# Substitutions at the interface between a nanobody and ABC-three component system middle component 6

The target is ABC-three component system middle component 6 from Bacillota, or possibly one domain of it: MIINIDREPKYSLYYIGGIILELLNKNHKISIENLYKNVKVMIDENLHIDFLYYSLDWLYILSLIKVNENKVMLC

The starting binder is a 115-residue nanobody (VHH): QVQLVESGGGLVQAGGSLRLSCAASGFTVSPPLAAWYRQAPGKEREWVAAILRSGSYTKYADSVKGRFTISRDNAKNTVYLQMNSLKPEDTAVYYCYVFQDDDYWGQGTQVTVSA

In silico complex, binder last:
Amino acid sequence: MIINIDREPKYSLYYIGGIILELLNKNHKISIENLYKNVKVMIDENLHIDFLYYSLDWLYILSLIKVNENKVMLC
Amino acid sequence: QVQLVESGGGLVQAGGSLRLSCAASGFTVSPPLAAWYRQAPGKEREWVAAILRSGSYTKYADSVKGRFTISRDNAKNTVYLQMNSLKPEDTAVYYCYVFQDDDYWGQGTQVTVSA
């Protein structure tokens, strides 16, 4: 995987994904709106929502999260 | 029910230090994200610092970087803000914030920095 060579590591899908997983840890079911709000606190208030969706897609492909009715949770 | 109780505010001269505490109760596990915000008179509330549950990532507003340190003690469910080299522009009500499924806010503690 070569995406960790980006020039600003805070926009890495791995870094964003790690924050998402830590926010979800221990039985949390979080709306996409609240997830985005809190990811921005830790990354950048100007983070485009596309980065959230990219990281969520990646985590979903890895079978680490599931999405139901606009809510995200750990598998 | 969930409660956040801030303490440690007060009056201090410029250049001084204060340590704020936020005791969190009603959570079965420590909240995954905790932060401090502040609101000066006549201004909108602004973010100051944030920390994840593991303590491995912290982030600070540029205006406080190098002077303030956020930390947490998960065993006590308490979040701290060490404020050093205080300036009059740091005068505000400081609010504890935690996120777990939803937003939770404290009632705030006043910090006043005199010239």

Residues are numbered sequentially along each chain, not by an antibody scheme. All structures and binding effects described here are computed and have yet to be confirmed by experiment.

The site is largely helical. It combines a nonpolar surface, including target I19, L23, V41 and M42, with polar residues such as E22, K37 and N38, and is bordered by a loop carrying K26 and H28. In the starting complex, the binder's CDR1 lies against L23 and K26, CDR2 reaches Y15, E22 and M42, and CDR3 meets I30, N34, K37 and N38. Each trial modifies the best design so far, called the template, and is compared with it.

## Contacts with target M42 and K37

The first trial is L52V/D103T. Binder L52, in CDR2, packs against target I19, E22 and M42, while D103, in CDR3, forms a salt bridge with target K37. In this variant, predicted binding is stronger than in the starting design, and it becomes the template. V52 keeps the E22 and M42 contacts but no longer reaches I19, and T103 only grazes target N38. The salt bridge is evidently dispensable, although this trial cannot divide the gain between the two substitutions.

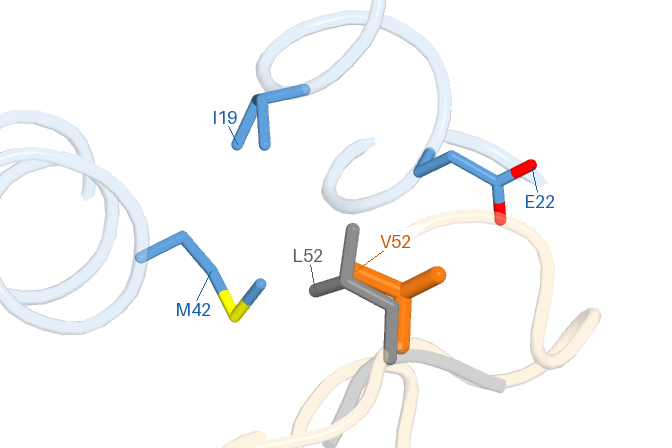
L52V with target I19, E22 and M42; in all close-ups the old side chain is gray, the new one orange and the target's residues blue. Each close-up shows one of several predicted models, with close polar atoms joined by dashes; the discussion ignores those that don't recur across predictions.

T103V replaces the threonine that grazes target N38. It seems to diminish predicted affinity and is not kept. V103 makes no consistent contact with the target. Valine resembles threonine in shape but lacks its hydroxyl, so this partly polar edge of the site may prefer a side chain that can interact with water.

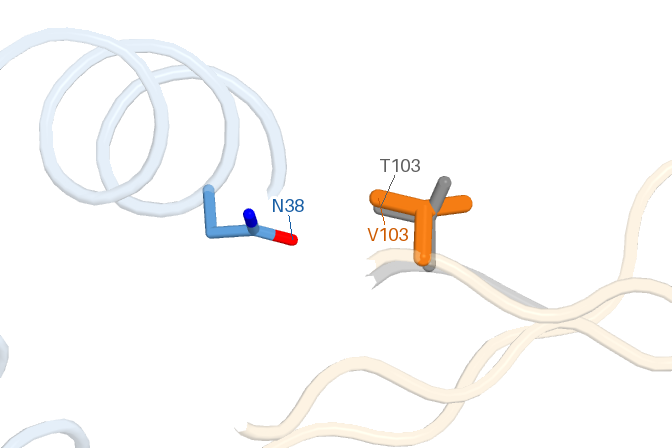
T103V with target N38.

## CDR1 and the surroundings of target L23 and E22

P32A changes a CDR1 proline that rests on target L23. The computed result is a gain over the template, and A32 is carried forward. Alanine retains the L23 contact, and new contacts appear elsewhere: binder Y97 packs against target V41, and binder Q100 hydrogen-bonds to target N27 and the backbone of K26. Removing the rigid proline ring may let the binder settle more closely onto the site.

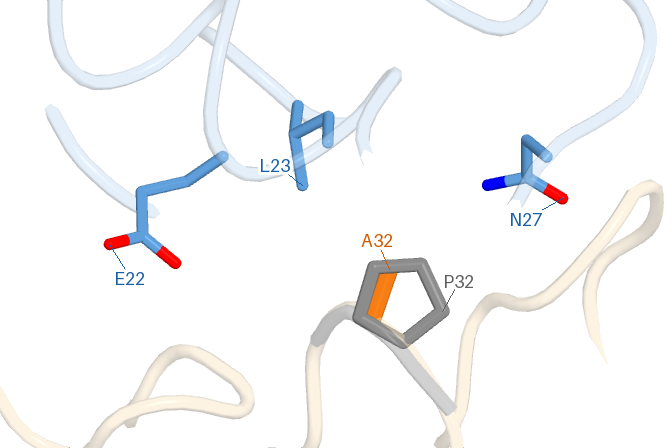
P32A with target E22, L23 and N27.

V52L/Q100K alters the valine lying against target E22 and M42 and the CDR3 glutamine bonded to target K26 and N27. With both in place, the binder is predicted to underperform the template, so neither is retained. L52 touches the same residues as valine, and K100 keeps the loop hydrogen bonds and adds one through its backbone. However, binder S56 loses its bond to target E22, and binder Y57 loses contact with target G18 and E22. Leucine may displace CDR2, or lysine may be unfavorable near target K26; the pair does not distinguish these causes.

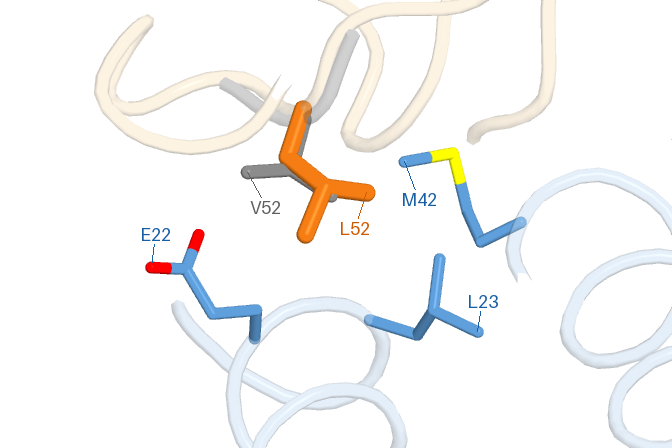
V52L with target E22, L23 and M42.

S56R replaces the CDR2 serine that hydrogen-bonds to target E22. The variant is no different from the template in modelled binding, and S56 stays. R56 only brushes E22, without forming the salt bridge their charges would allow. The serine's hydrogen bond therefore appears not to be essential.

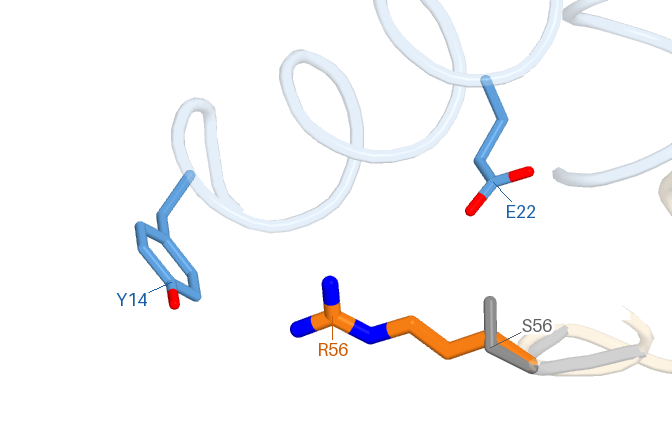
S56R with target Y14 and E22.

## The flanks at target M42, K37 and N38

V52L/T103V changes the valine against target E22 and M42 together with the threonine, which now lightly touches target K37 and N38. The computed verdict is reduced binding, and the template stands. L52 regains target I19, V103 grazes only N38, and binder S54 and Q100 gain backbone hydrogen bonds. Meanwhile, binder S56, Y57 and Y97 lose contacts with target E22, G18 and V41, respectively. Both leucine variants thus disturb S56 and Y57, but T103V was unfavorable alone and could account for this loss.

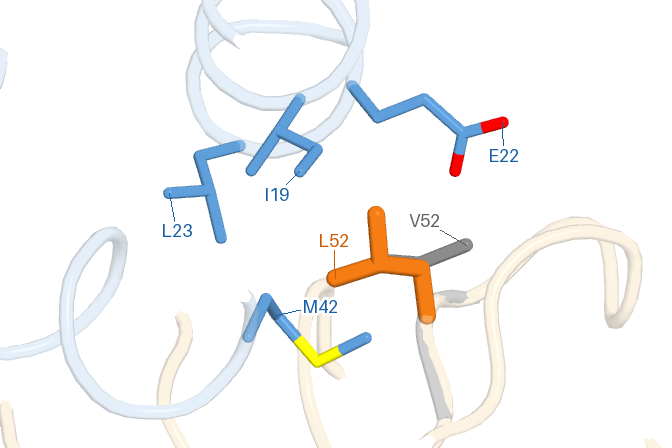
V52L with target I19, E22, L23 and M42.

T103D returns aspartate to the position where threonine skims target K37 and N38. In this variant, predicted binding is weaker than in the template, and T103 is retained. The salt bridge to K37 re-forms, but binder L33 loses target N38 and binder Y97 loses target V41. An exposed ion pair often gains little over hydration, and this one may come at the expense of neighboring packing. Of the three residues tried here, the neutral, polar one is favored.

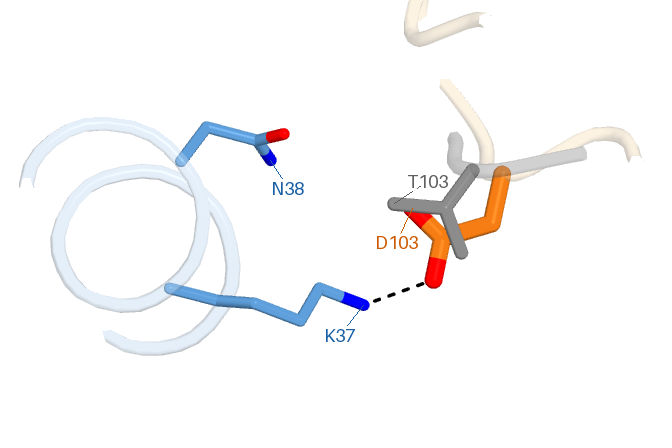
T103D with target K37 and N38.

## The aromatic contacts and the CDR2 strands

A32S/F99W changes the alanine on target L23 and a CDR3 phenylalanine that packs against target L23, I30, N34 and N38. The pair seems to leave predicted affinity intact and is not adopted. S32 adds hydrogen bonds to target N27 and the L23 backbone, while W99 keeps the phenylalanine's contacts and also reaches target L35. The larger ring is accommodated, but the added contacts bring no net benefit, and opposing effects of the two substitutions cannot be excluded.

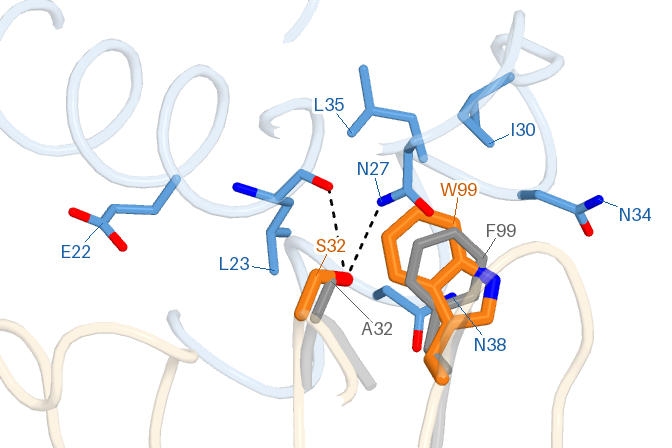
F99W and A32S with target E22, L23, N27, I30, N34, L35 and N38.

Y57F removes the hydroxyl from a CDR2 tyrosine lying across target Y15, G18, I19 and E22. The modelled result is parity with the template, which keeps Y57. F57 covers the same residues, suggesting that the ring provides the interaction. Target G18 has no side chain and leaves room for a flat ring to approach the helix.

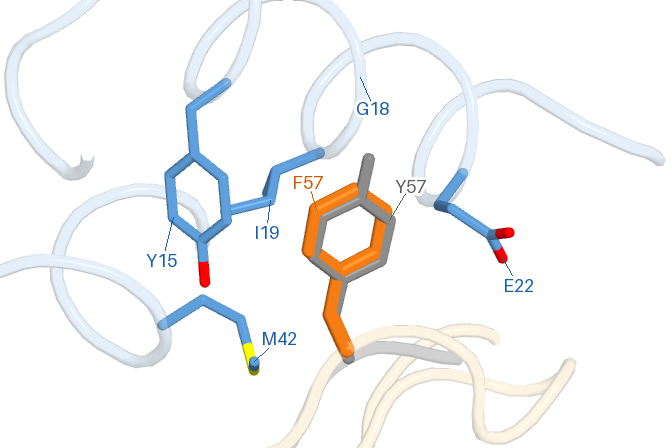
Y57F with target Y15, G18, I19, E22 and M42.

T58D places a negative charge at a CDR2 position in marginal contact with target M42. With it in place, the binder is expected to match the template, and the substitution is not kept. D58 is equally peripheral. Binder S56 loses its hydrogen bond to target E22 at no evident cost, in agreement with S56R.

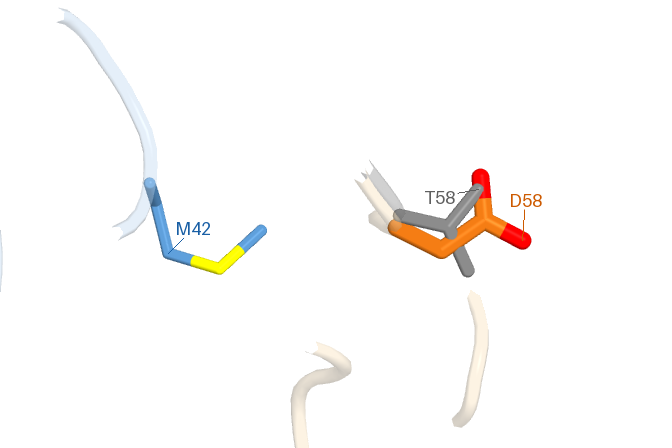
T58D with target M42.

I51L changes another CDR2 residue that only skims target M42. The variant is predicted to be a weaker binder than the template, so I51 stays. L51 makes the same slight contact, but in CDR3, Q100 and D101 lose hydrogen bonds to target K26 and N27, respectively. Local contacts do not explain the result; isoleucine may help support the binder's loops from within.

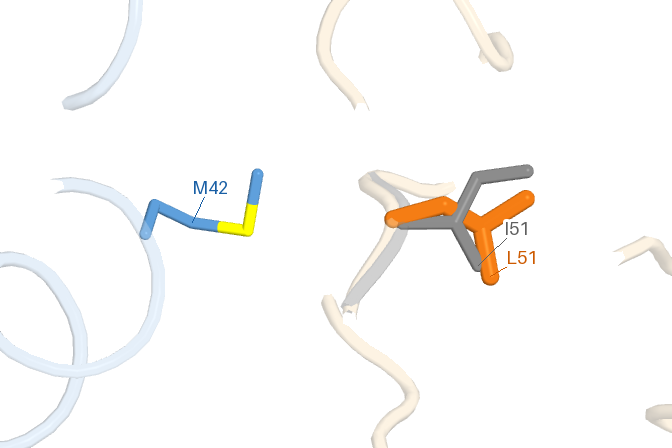
I51L with target M42.

Y57I replaces the ring on target Y15, G18, I19 and E22 with a branched aliphatic side chain. The predicted verdict is reduced binding, and Y57 is retained. I57 leaves that patch and contacts target M42 instead, while binder K59 no longer packs against target I43. Taken with Y57F, this suggests that the position needs the reach and flat face of a ring, beyond hydrophobicity alone.

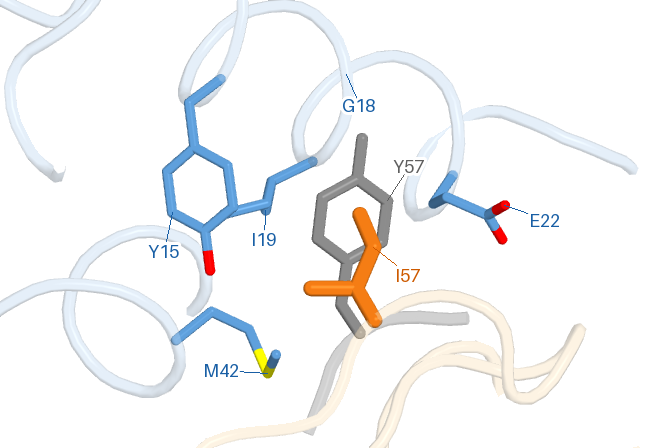
Y57I with target Y15, G18, I19, E22 and M42.

## CDR3 at the target loop and the aromatic positions

D101L changes a CDR3 aspartate whose backbone hydrogen-bonds to target N27. In this variant, computed binding is as strong as in the template, which is left unchanged. L101 loses the hydrogen bond and makes only glancing contacts with target N27, H28, K29 and N34. The acidic side chain appears unnecessary, and leucine finds no pocket to fill.

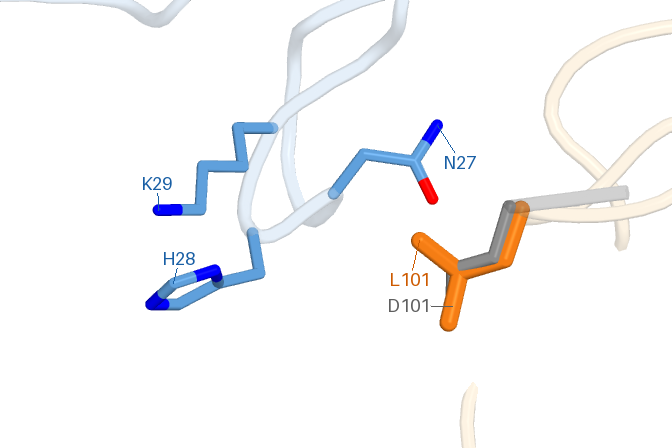
D101L with target N27, H28 and K29.

Y57G/F99Y alters the tyrosine on target Y15, G18, I19 and E22 and the phenylalanine on target L23, I30, N34 and N38. The pair seems to lower predicted affinity and is discarded. G57 scarcely reaches target M42, and Y99 loses L23. Binder W47 gains a hydrogen bond to the backbone of target V41, but binder S56 and K59 lose their bond to E22 and packing on I43, respectively. Removal of the ring at 57 is a plausible cause given Y57I, though F99Y may contribute.

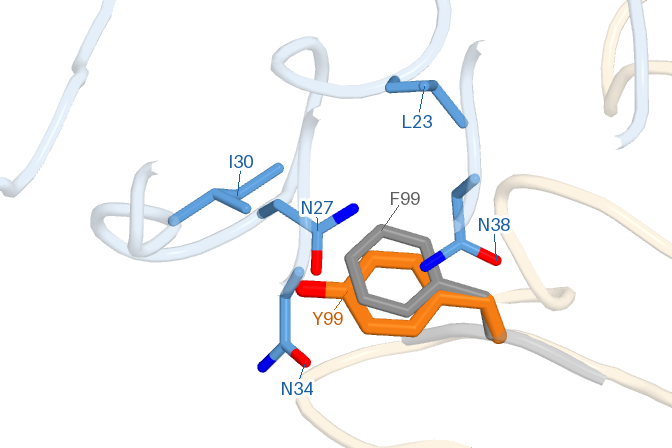
F99Y with target L23, N27, I30, N34 and N38.

D101G removes the side chain from the residue whose backbone bonds to target N27. The modelled result is a gain over the template, and G101 is carried forward. The backbone bond persists, although binder Y97 loses contact with target V41. No new contact explains the gain. Since leucine also removes the charge without benefit, glycine's small size or backbone freedom is the likelier reason.

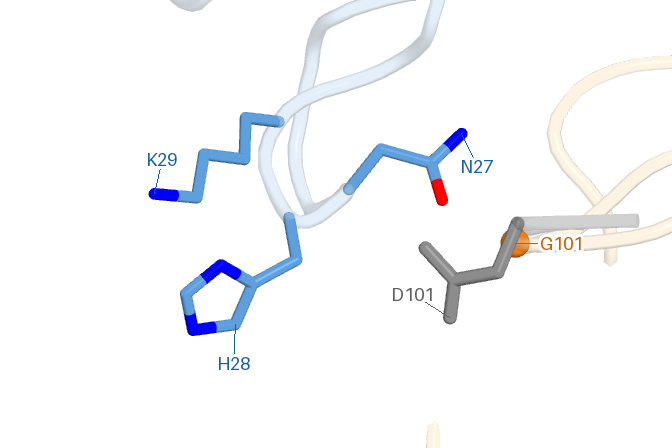
D101G with target N27, H28 and K29.

F99T shortens the side chain that now packs against target L23, I30 and N38. With it in place, the binder is predicted to underperform the template by a wide margin, and F99 is retained. No reliable binding arrangement emerges, so new contacts cannot be assigned. Threonine is probably too small and polar to bridge these residues as an aromatic ring does.

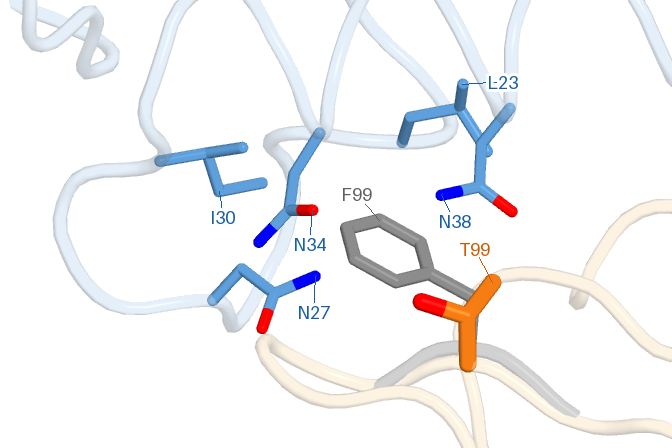
F99T, overlaid on the template's pose, with target L23, N27, I30, N34 and N38.

## The resulting interface

The best design carries P32A/L52V/D101G/D103T. It is predicted to bind far better than the starting nanobody, and its interface is modelled with confidence.

Its sequence is: QVQLVESGGGLVQAGGSLRLSCAASGFTVSPALAAWYRQAPGKEREWVAAIVRSGSYTKYADSVKGRFTISRDNAKNTVYLQMNSLKPEDTAVYYCYVFQGDTYWGQGTQVTVSA

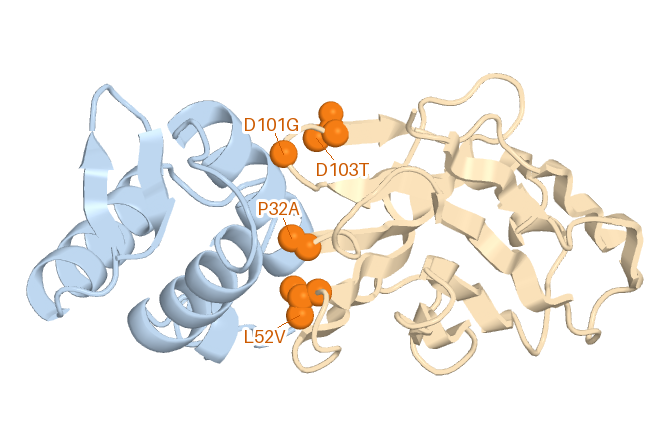
The whole final complex, with the target in pale blue, the binder in pale orange and side chains that differ from the start as orange spheres.

The predictions favor a binder built on two aromatic contacts: F99 against target L23, I30 and N38, and tyrosine or phenylalanine at 57 against target Y15, G18, I19 and E22. Binder L33, never varied, covers target L23, N38, V41 and M42. Around these, compact residues are preferred: alanine at 32, glycine at 101, threonine at 103 and, less certainly because it was never changed alone, valine at 52.

Hydrogen bonds line the rim, from binder S54 and S56 to target E22, R53 to N25, Y97 to N38, K59 to I43, and Q100 and G101 to the K26–N27 loop. Binder positions 56 and 58 tolerate the substitutions tried. The predictions argue against removing either aromatic ring, replacing I51 with leucine, or placing valine or aspartate at 103, even though aspartate forms a salt bridge with target K37.